User: The target is a stretch of the retrovirus-related Pol polyprotein from transposon TNT 1-94, found in rosids. Its site lies on helices, and the binder is a nanobody.

Target sequence: MKYTKKDTIRQRSIIGNYYHWEMTEEKDIKIQINEYHKLLEDLKSKNLFLPNVFILELLIEKLLENWTNYKKHLKHRHKKISLTDLITHIIIEDANRKECAVAKAKSLATKANVV

Starting nanobody: QVQLVETGGGLVQPGGSLRLSCTASGFTISDYILTWYRQAPGKQRELVAVILPSGGRANYTDSVRGRFTISRDNTKNMVYLQMNSLKPEDTAVYYCNVLTSSSWGQGTQVTVSS

Co-folded model of the target and the binder:
């Protein structure tokens, strides 16, 4: 191999970075929302302005598969909301999911201790 | 080194007002999504308000909408929460943060009581 890892991931255009962006399960969703917002700001800095509806629809579509029921709920409501509204709803839902996961783990630990 | 310090809490009567301040040090807030959260005794910390970097677009949870206003001053590196028409249910420790951070400051106590 004649080139480094840096050369392999070398330079994507700002548009390319936006196009290839994906959510992953490994990162906290708030970190990924921030990444998406930074990509939008990068586009804006190059005078590339996306319609608000497109920005909202893409963020909703990029939500992971385990968010499927929530994505349906968001699609019904998002046509009349802003990006900050959508971000707010996602933050609240993430907190609810984390609370449920903690409660489930606690319940399983209690069952293990009873044996 | 990176730090957010909340001030401006206190005791206030129902219907009263308070202005909370949050001073950032060790970094510049200009490019960050900023938030206020609150935590009442025995409850989980909950989102109160969010504000985007440029343009200052903001949003709120339903329980505070129309009563609270989040704002930012990038030149002073500060975030604010103007709280009007305060209710006993607003009693909590209030925290500001960058959206992506899991590290919390000491917060500032707001107590709404007659």
């Amino acid at each position: 191999m004649k080139y480094t890892k840096k050369d392999t991931i070398r330079q994507r255009s700002i548009i390319g970075n936006y196009y290839h962006w994906e959510m992953t399960e490994e990162k906290d969703i708030k970190i990924q929302i921030n990444e998406y917002h930074k990509l939008l700001e990068d586009l804006k800095s190059k005078n590339l302005f996306l319609p608000n509806v497109f920005i909202l629809e893409l963020l909703i579509e990029k939500l992971l598969e385990n968010w499927t029921n929530y994505k349906k709920h968001l699609k019904h409501r998002h046509k009349k909301i802003s990006l900050t509204d959508l971000i707010t709803h996602i933050i609240i839902e993430d907190a609810n999911r984390k609370e449920c996961a903690v409660a489930k783990a606690k319940s399983l630990a209690t069952k293990a201790n009873v044996v | 080194q990176v730090q957010l310090v909340e001030t401006g809490g206190g005791l206030v009567q129902p219907g009263g007002s308070l202005r909370l301040s949050c001073t950032a040090s060790g970094f510049t807030i200009s490019d960050y999504i900023l938030t206020w959260y609150r935590q009442a005794p025995g409850k989980q910390r909950e989102l109160v308000a969010v504000i985007l970097p440029s343009g200052g677009r903001a949003n709120y949870t339903d329980s505070v909408r129309g009563r609270f206003t989040i704002s930012r001053d990038n030149t002073k590196n500060m975030v604010y929460l103007q709280m009007n028409s305060l209710k006993p249910e607003d009693t909590a420790v209030y925290y500001c943060n960058v959206l992506t951070s899991s590290s919390w400051g000491q917060g500032t106590q707001v107590t709404v009581s007659s």

How do the two meet?

Advisor: All structures and outcomes here come from computation, not experiment. Numbering runs sequentially along each chain, with no antibody scheme. The binder's I33 in CDR1 and L52 and P53 in CDR2 gather around target H37. L52 also reaches target T84, and binder N59 hydrogen-bonds to target D85 and T88. In CDR3, L99 rests against target K30 and I91, and T100 against target I31 and N34. Framework Q44 meets target E99, and framework L47 meets target T88 and I91.

User: Is mutating the binder from L to F at position 99 a downgrade?

Advisor: Yes, a predicted downgrade. Leucine lies against target K30 and I91, whereas the phenylalanine mutant cannot be placed reliably. A rigid ring may suit that spot less well. The starting design remains the current lead.

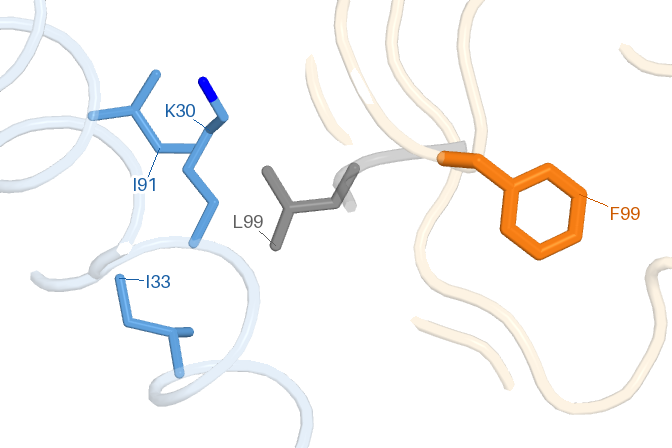
L to F at position 99, overlaid on the earlier pose near target K30, I33 and I91, with the old side chain gray, the new one orange and target residues blue. Each close-up shows one of several predicted models, with close polar atoms joined by dashes; the text counts only contacts that most of the models share.

User: How does L to I at position 52, with S to N at 102, stack up against the current lead?

Advisor: Behind it in predicted binding, with no dependable pose. L52 spans target H37 and T84, while S102 in CDR3 has no steady partner. Branching nearer the backbone may spoil the fit at 52, but the mutations are not separated.

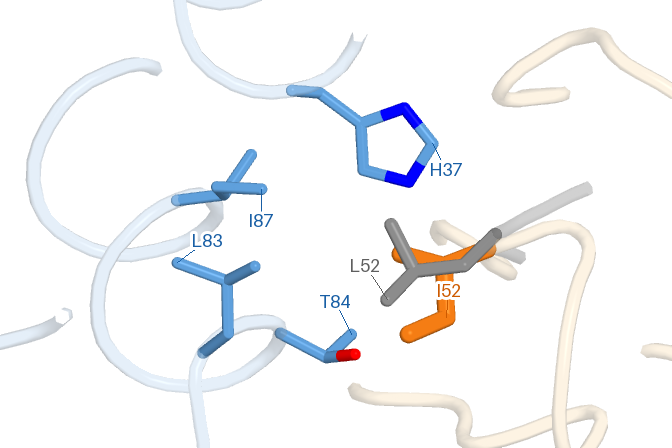
L to I at position 52, beside target H37, L83, T84 and I87.

User: Claim: Y to N at position 32, with S to D at 102, improves predicted binding. Agree or disagree?

Advisor: Agree, it is predicted to bind better and becomes the current lead. Neither position touches the target steadily before or after, and binder L47 loses target T88, so the contacts do not explain the gain.

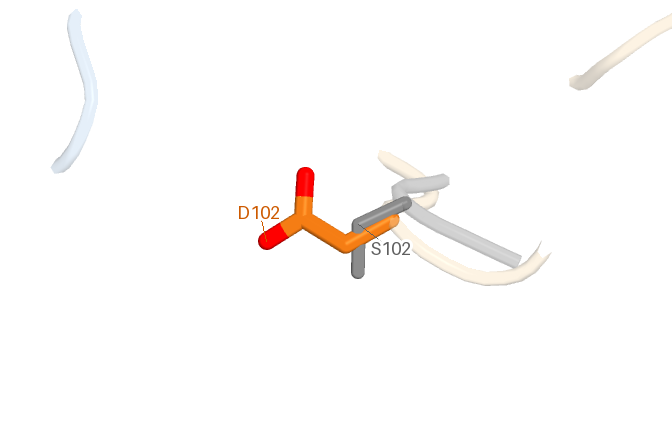
S to D at position 102, with no target residue near enough to draw.

User: Any predicted binding penalty from I to Y at position 33, with N to Y at 59?

Advisor: Yes, a large one, and no trustworthy pose emerges. Binder I33 sits against target H37, and N59 hydrogen-bonds to target D85 and T88. Either ring could crowd its site, and tyrosine probably cannot reproduce the short amide's bonds.

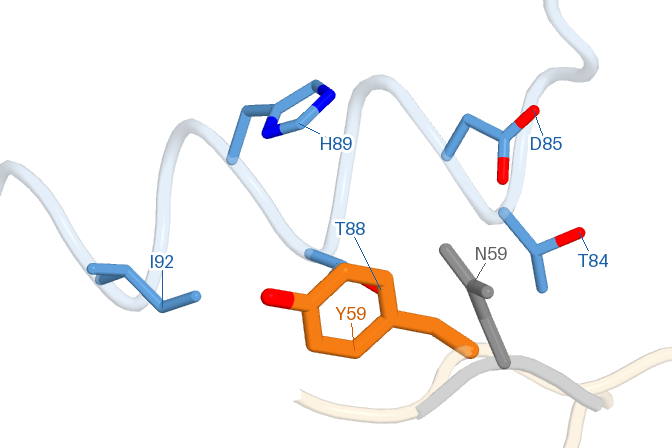
N to Y at position 59, overlaid on the earlier pose near target T84, D85 and T88.

User: Should G to D at position 56, with T to D at 100, count as a downgrade?

Advisor: No, essentially a lateral move in the predictions, so the current lead stays. Position 56 in CDR2 has no steady contact either way. D100 keeps threonine's contact with target I31 and hydrogen-bonds to target N34, while binder L99 gains target I33. Position 100 seems to tolerate a small acid.

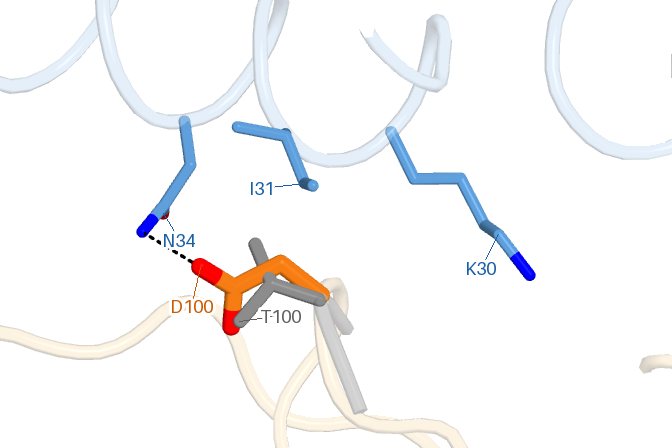
T to D at position 100, beside target K30, I31 and N34.

User: Where does I to Q at position 33, with P to T at 53, stand against the current lead?

Advisor: Far behind in predicted binding, and its placement is uncertain. Both original side chains lie against target H37. Making both polar may remove nonpolar cover from that ring.

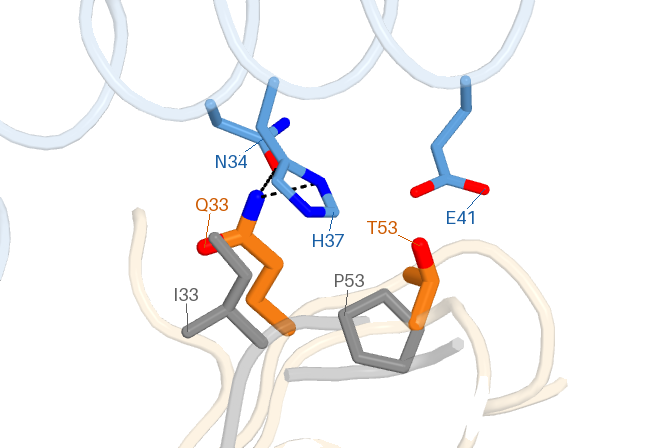
I to Q at position 33 and P to T at 53, near target N34, H37 and E41.

User: Claim: P to G at position 53, with G to D at 55, makes a better predicted binder. Agree?

Advisor: Agree, far better as modelled, and it is the new current lead. Proline's contact with target H37 gives way to a backbone hydrogen bond from G53. Position 55, previously unengaged, forms a salt bridge with target K44, and binder S54 gains a backbone hydrogen bond to target E41. Removing proline plausibly lets CDR2 settle along the helix, though the credit belongs to the pair. The gain comes despite binder D31 now lying near the like charges of target E41 and D42.

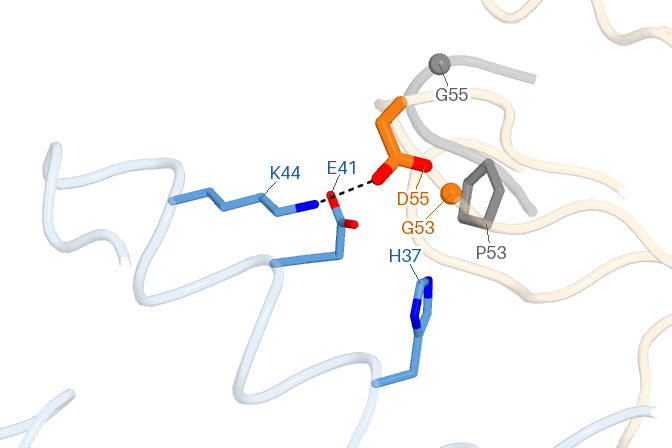
P to G at position 53 and G to D at 55, with target H37, E41 and K44.

User: Does G to Y at position 53, with L to E at 99, carry a binding penalty?

Advisor: Yes, a large predicted penalty, with no reliable placement. Tyrosine adds bulk where the G53 backbone meets target H37. Glutamate puts a charge where leucine touches target K30, I33 and I91, a largely nonpolar setting despite the lysine. Either could be responsible.

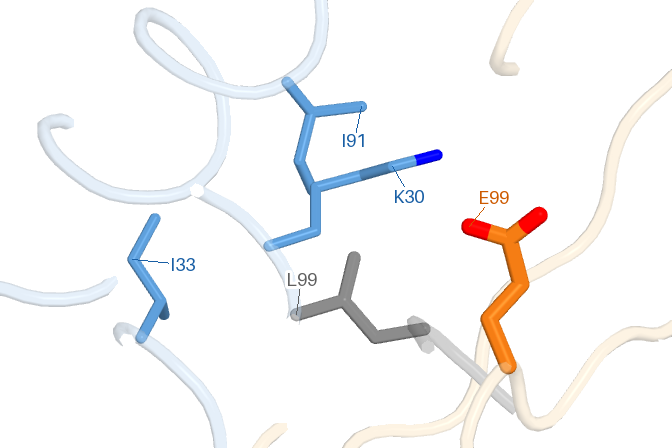
L to E at position 99, overlaid on the earlier pose near target K30, I33 and I91.

User: Is G to K at position 53, with A to L at 58, a step down?

Advisor: Yes, a large step down in predicted binding. K53 leans against target E41 without a salt bridge, and the backbone bond to target H37 goes. Position 58 only grazes target T84 either way, while binder N59 loses its bond to that residue's backbone. A new salt bridge from binder D102 to target K30 apparently cannot compensate.

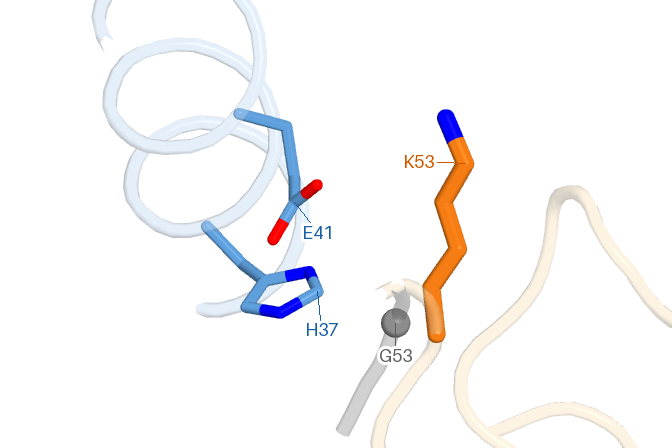
G to K at position 53, beside target H37 and E41.

User: How does L to W at position 52, with G to T at 53, compare with the current lead?

Advisor: Roughly level in predicted binding, so it is not carried forward. Tryptophan keeps target H37 and T84 and adds target I87, and binder D31, L47 and R57 gain contacts. However, T53 has no steady partner, and binder S54 loses its backbone bond to target E41. Extra contact may offset the lost hydrogen bonds.

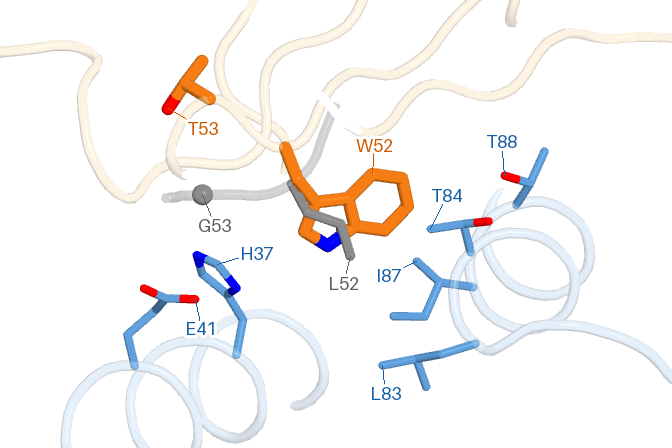
L to W at position 52 and G to T at 53, near target H37, E41, T84 and I87.

User: Claim: L to Y at position 52, with L to E at 99, strengthens predicted binding. Agree or disagree?

Advisor: Disagree; it is predicted to bind far worse and finds no convincing pose. One leucine normally meets target H37 and T84, the other target K30, I33 and I91. Both E99 mutants fare badly, which casts suspicion on that charge without isolating it.

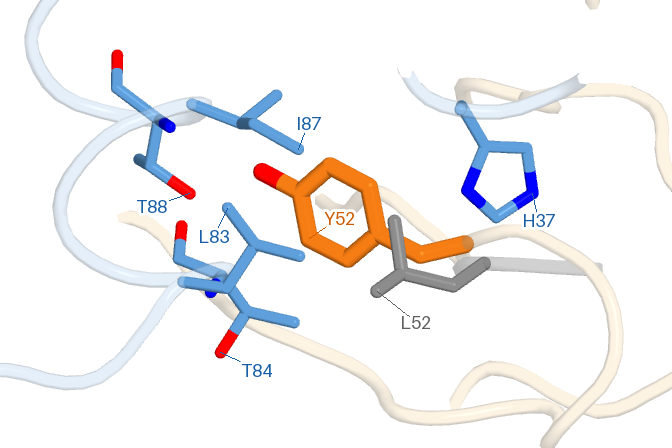
L to Y at position 52, overlaid on the earlier pose near target H37, T84 and I87.

User: Any cost to binding from L to F at position 99, with T to S at 100?

Advisor: Yes, a predicted penalty. F99 keeps leucine's partners and adds target N34 and I87, while S100 still touches target I31 and N34. The contacts do not explain the drop, but phenylalanine also loses on its own, suggesting that fit matters more than reach here.

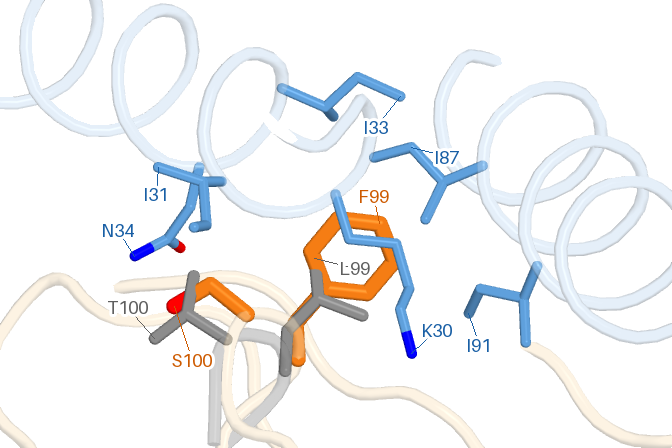
L to F at position 99 and T to S at 100, near target K30, I31, N34 and I91.

User: Would I to R at position 33, with R to H at 57, be a downgrade?

Advisor: Yes, a large predicted downgrade, with the pose unresolved. Binder R57 only brushes target N52, L83 and T84, whereas binder I33 sits directly against target H37. A long, charged side chain at 33 is therefore the likelier cause.

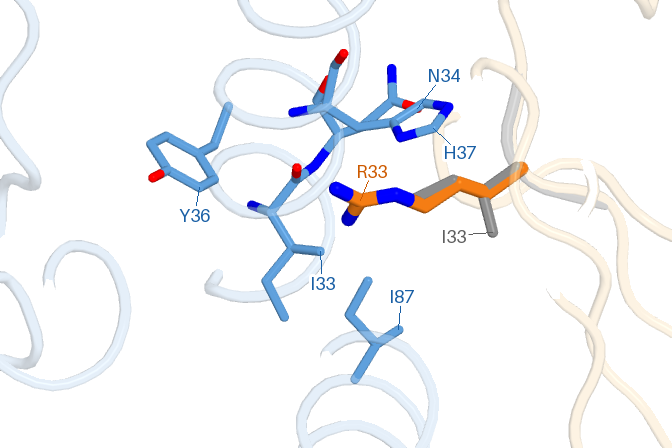
I to R at position 33, overlaid on the earlier pose near target N34, H37 and I87.

User: How does D to G at position 31, with L to Y at 52, measure up?

Advisor: Behind the current lead in predicted binding. Glycine removes the charge near target E41 and D42 and makes a backbone bond to target K38. Tyrosine adds target I87 to leucine's contacts. Yet binder G53 and S54 lose their backbone bonds to target H37 and E41, which may matter more.

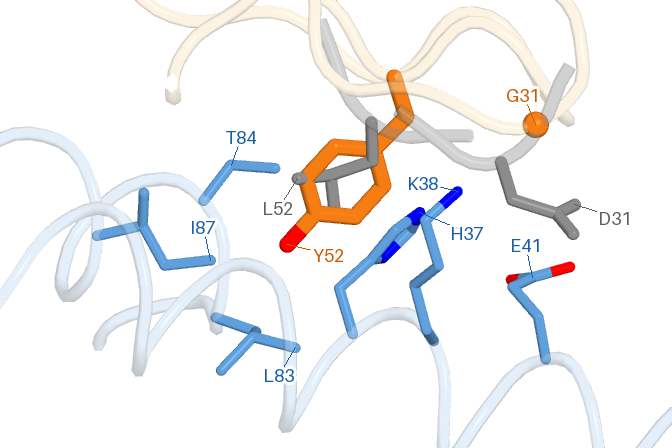
L to Y at position 52 and D to G at 31, near target H37, K38, E41 and I87.

User: Claim: D to E at position 31, with L to N at 99, improves predicted binding. Agree?

Advisor: Disagree; it binds worse in the model. E31 remains near the like charge of target D42. N99 touches target K30 and N34 but gives up target I33 and I91, and binder T100 loses both its partners. CDR1 gains hydrogen bonds to target N34, but these seem not to repay CDR3's lost nonpolar contact.

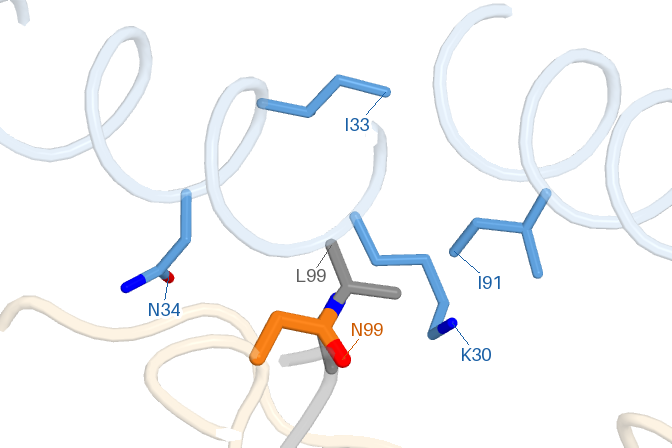
L to N at position 99, beside target K30, I33, N34 and I91.

User: Any binding penalty from L to M at position 34?

Advisor: None; it is a predicted bonus, and this mutant becomes the current lead. Neither side chain touches the target steadily. However, binder N32 and the backbone of binder I33 gain hydrogen bonds to target N34, binder D102 forms a salt bridge with target K30, and binder D31's charge is no longer close to target E41. Methionine may act indirectly, by adjusting how CDR1 sits.

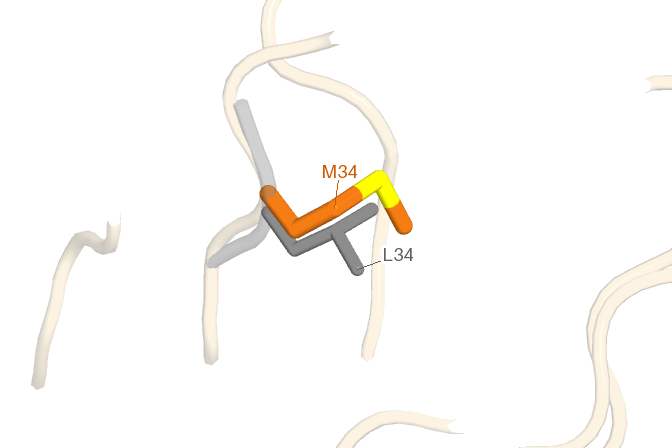
L to M at position 34, with no target residue close enough to show.

User: Is I to V at position 29, with N to Y at 32, a downgrade?

Advisor: Yes, a large one by prediction. Position 29 has no steady target contact either way. Tyrosine rests against target N34 without asparagine's hydrogen bond, and binder D102 loses its salt bridge. This suggests a small polar residue suits 32, though valine could also unsettle the loop.

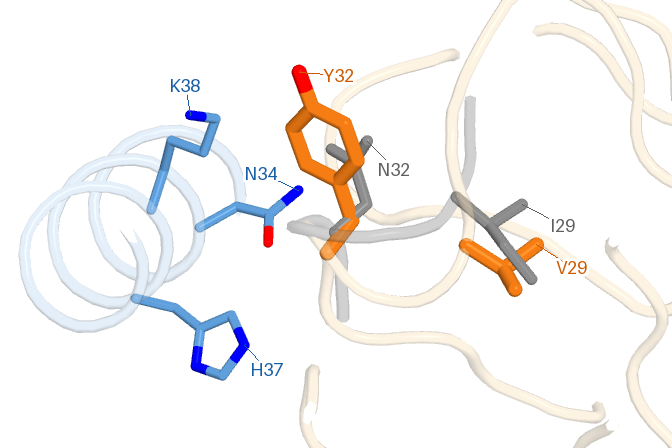
N to Y at position 32 and I to V at 29, near target N34, H37 and K38.

User: How does I to R at position 33, with L to G at 52, stack up?

Advisor: Far behind in predicted binding. The pose shifts, with R33 hydrogen-bonding to target H37 and T84 and reaching target L83 and I87, while G52 only skims target T84. Binder positions 32 and 33 lose their bonds to target N34. The new contacts appear a poor substitute for two nonpolar side chains against the histidine.

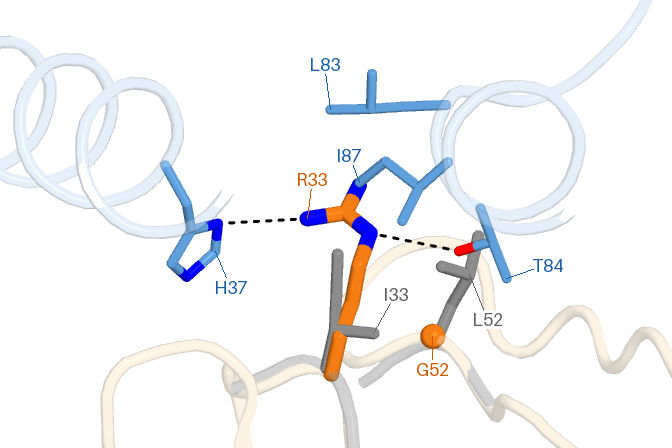
I to R at position 33 and L to G at 52, with the old binder overlaid on the new pose near target H37, L83, T84 and I87.

User: Claim: S to N at position 54, with N to T at 59, gives a better predicted binder. Agree or disagree?

Advisor: Disagree; it is predicted to bind far worse. S54 hydrogen-bonds to target E41 through backbone and side chain, whereas N54 hardly reaches it. T59 keeps the bond to target D85 but loses those to target T88 and the T84 backbone. Both positions seem to depend on precise polar geometry.

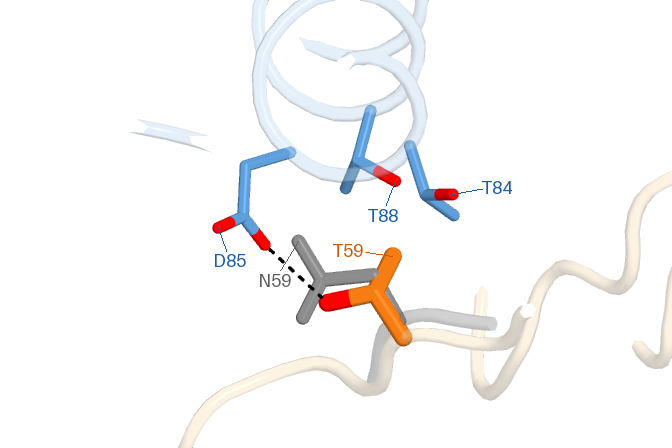
N to T at position 59, beside target T84, D85 and T88.

User: Which design comes out best overall?

Advisor: The current lead, which has a confidently modelled interface and far better predicted binding than the start. It carries Y to N at position 32, L to M at 34, P to G at 53, G to D at 55 and S to D at 102.

Final sequence: QVQLVETGGGLVQPGGSLRLSCTASGFTISDNIMTWYRQAPGKQRELVAVILGSDGRANYTDSVRGRFTISRDNTKNMVYLQMNSLKPEDTAVYYCNVLTSDSWGQGTQVTVSS

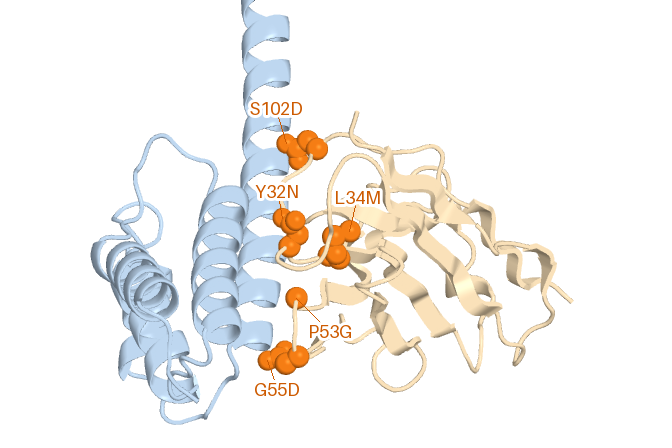
The whole final complex, with the target pale blue, the binder pale orange and side chains that differ from the start as orange spheres.

User: What does this target want from a binder?

Advisor: The predictions favor nonpolar side chains at binder I33 and L52 against target H37, and leucine at 99 against target K30, I33 and I91. Around these, they favor small residues that make hydrogen bonds: N32 to target N34, the G53 backbone to target H37, S54 to target E41, and N59 to target T84, D85 and T88. Aspartates at 55 and 102 pair with target K44 and K30, and methionine at 34 seems to help indirectly.

Aspartates at 56 and 100 are tolerated together, as are W52 and T53, but bring no predicted gain. The predictions argue against phenylalanine or polar residues at 99, large or polar replacements at 33, long side chains at 53, and trading away CDR2's hydrogen bonds for added bulk. Most of that evidence comes from paired mutations, so individual preferences remain inferences.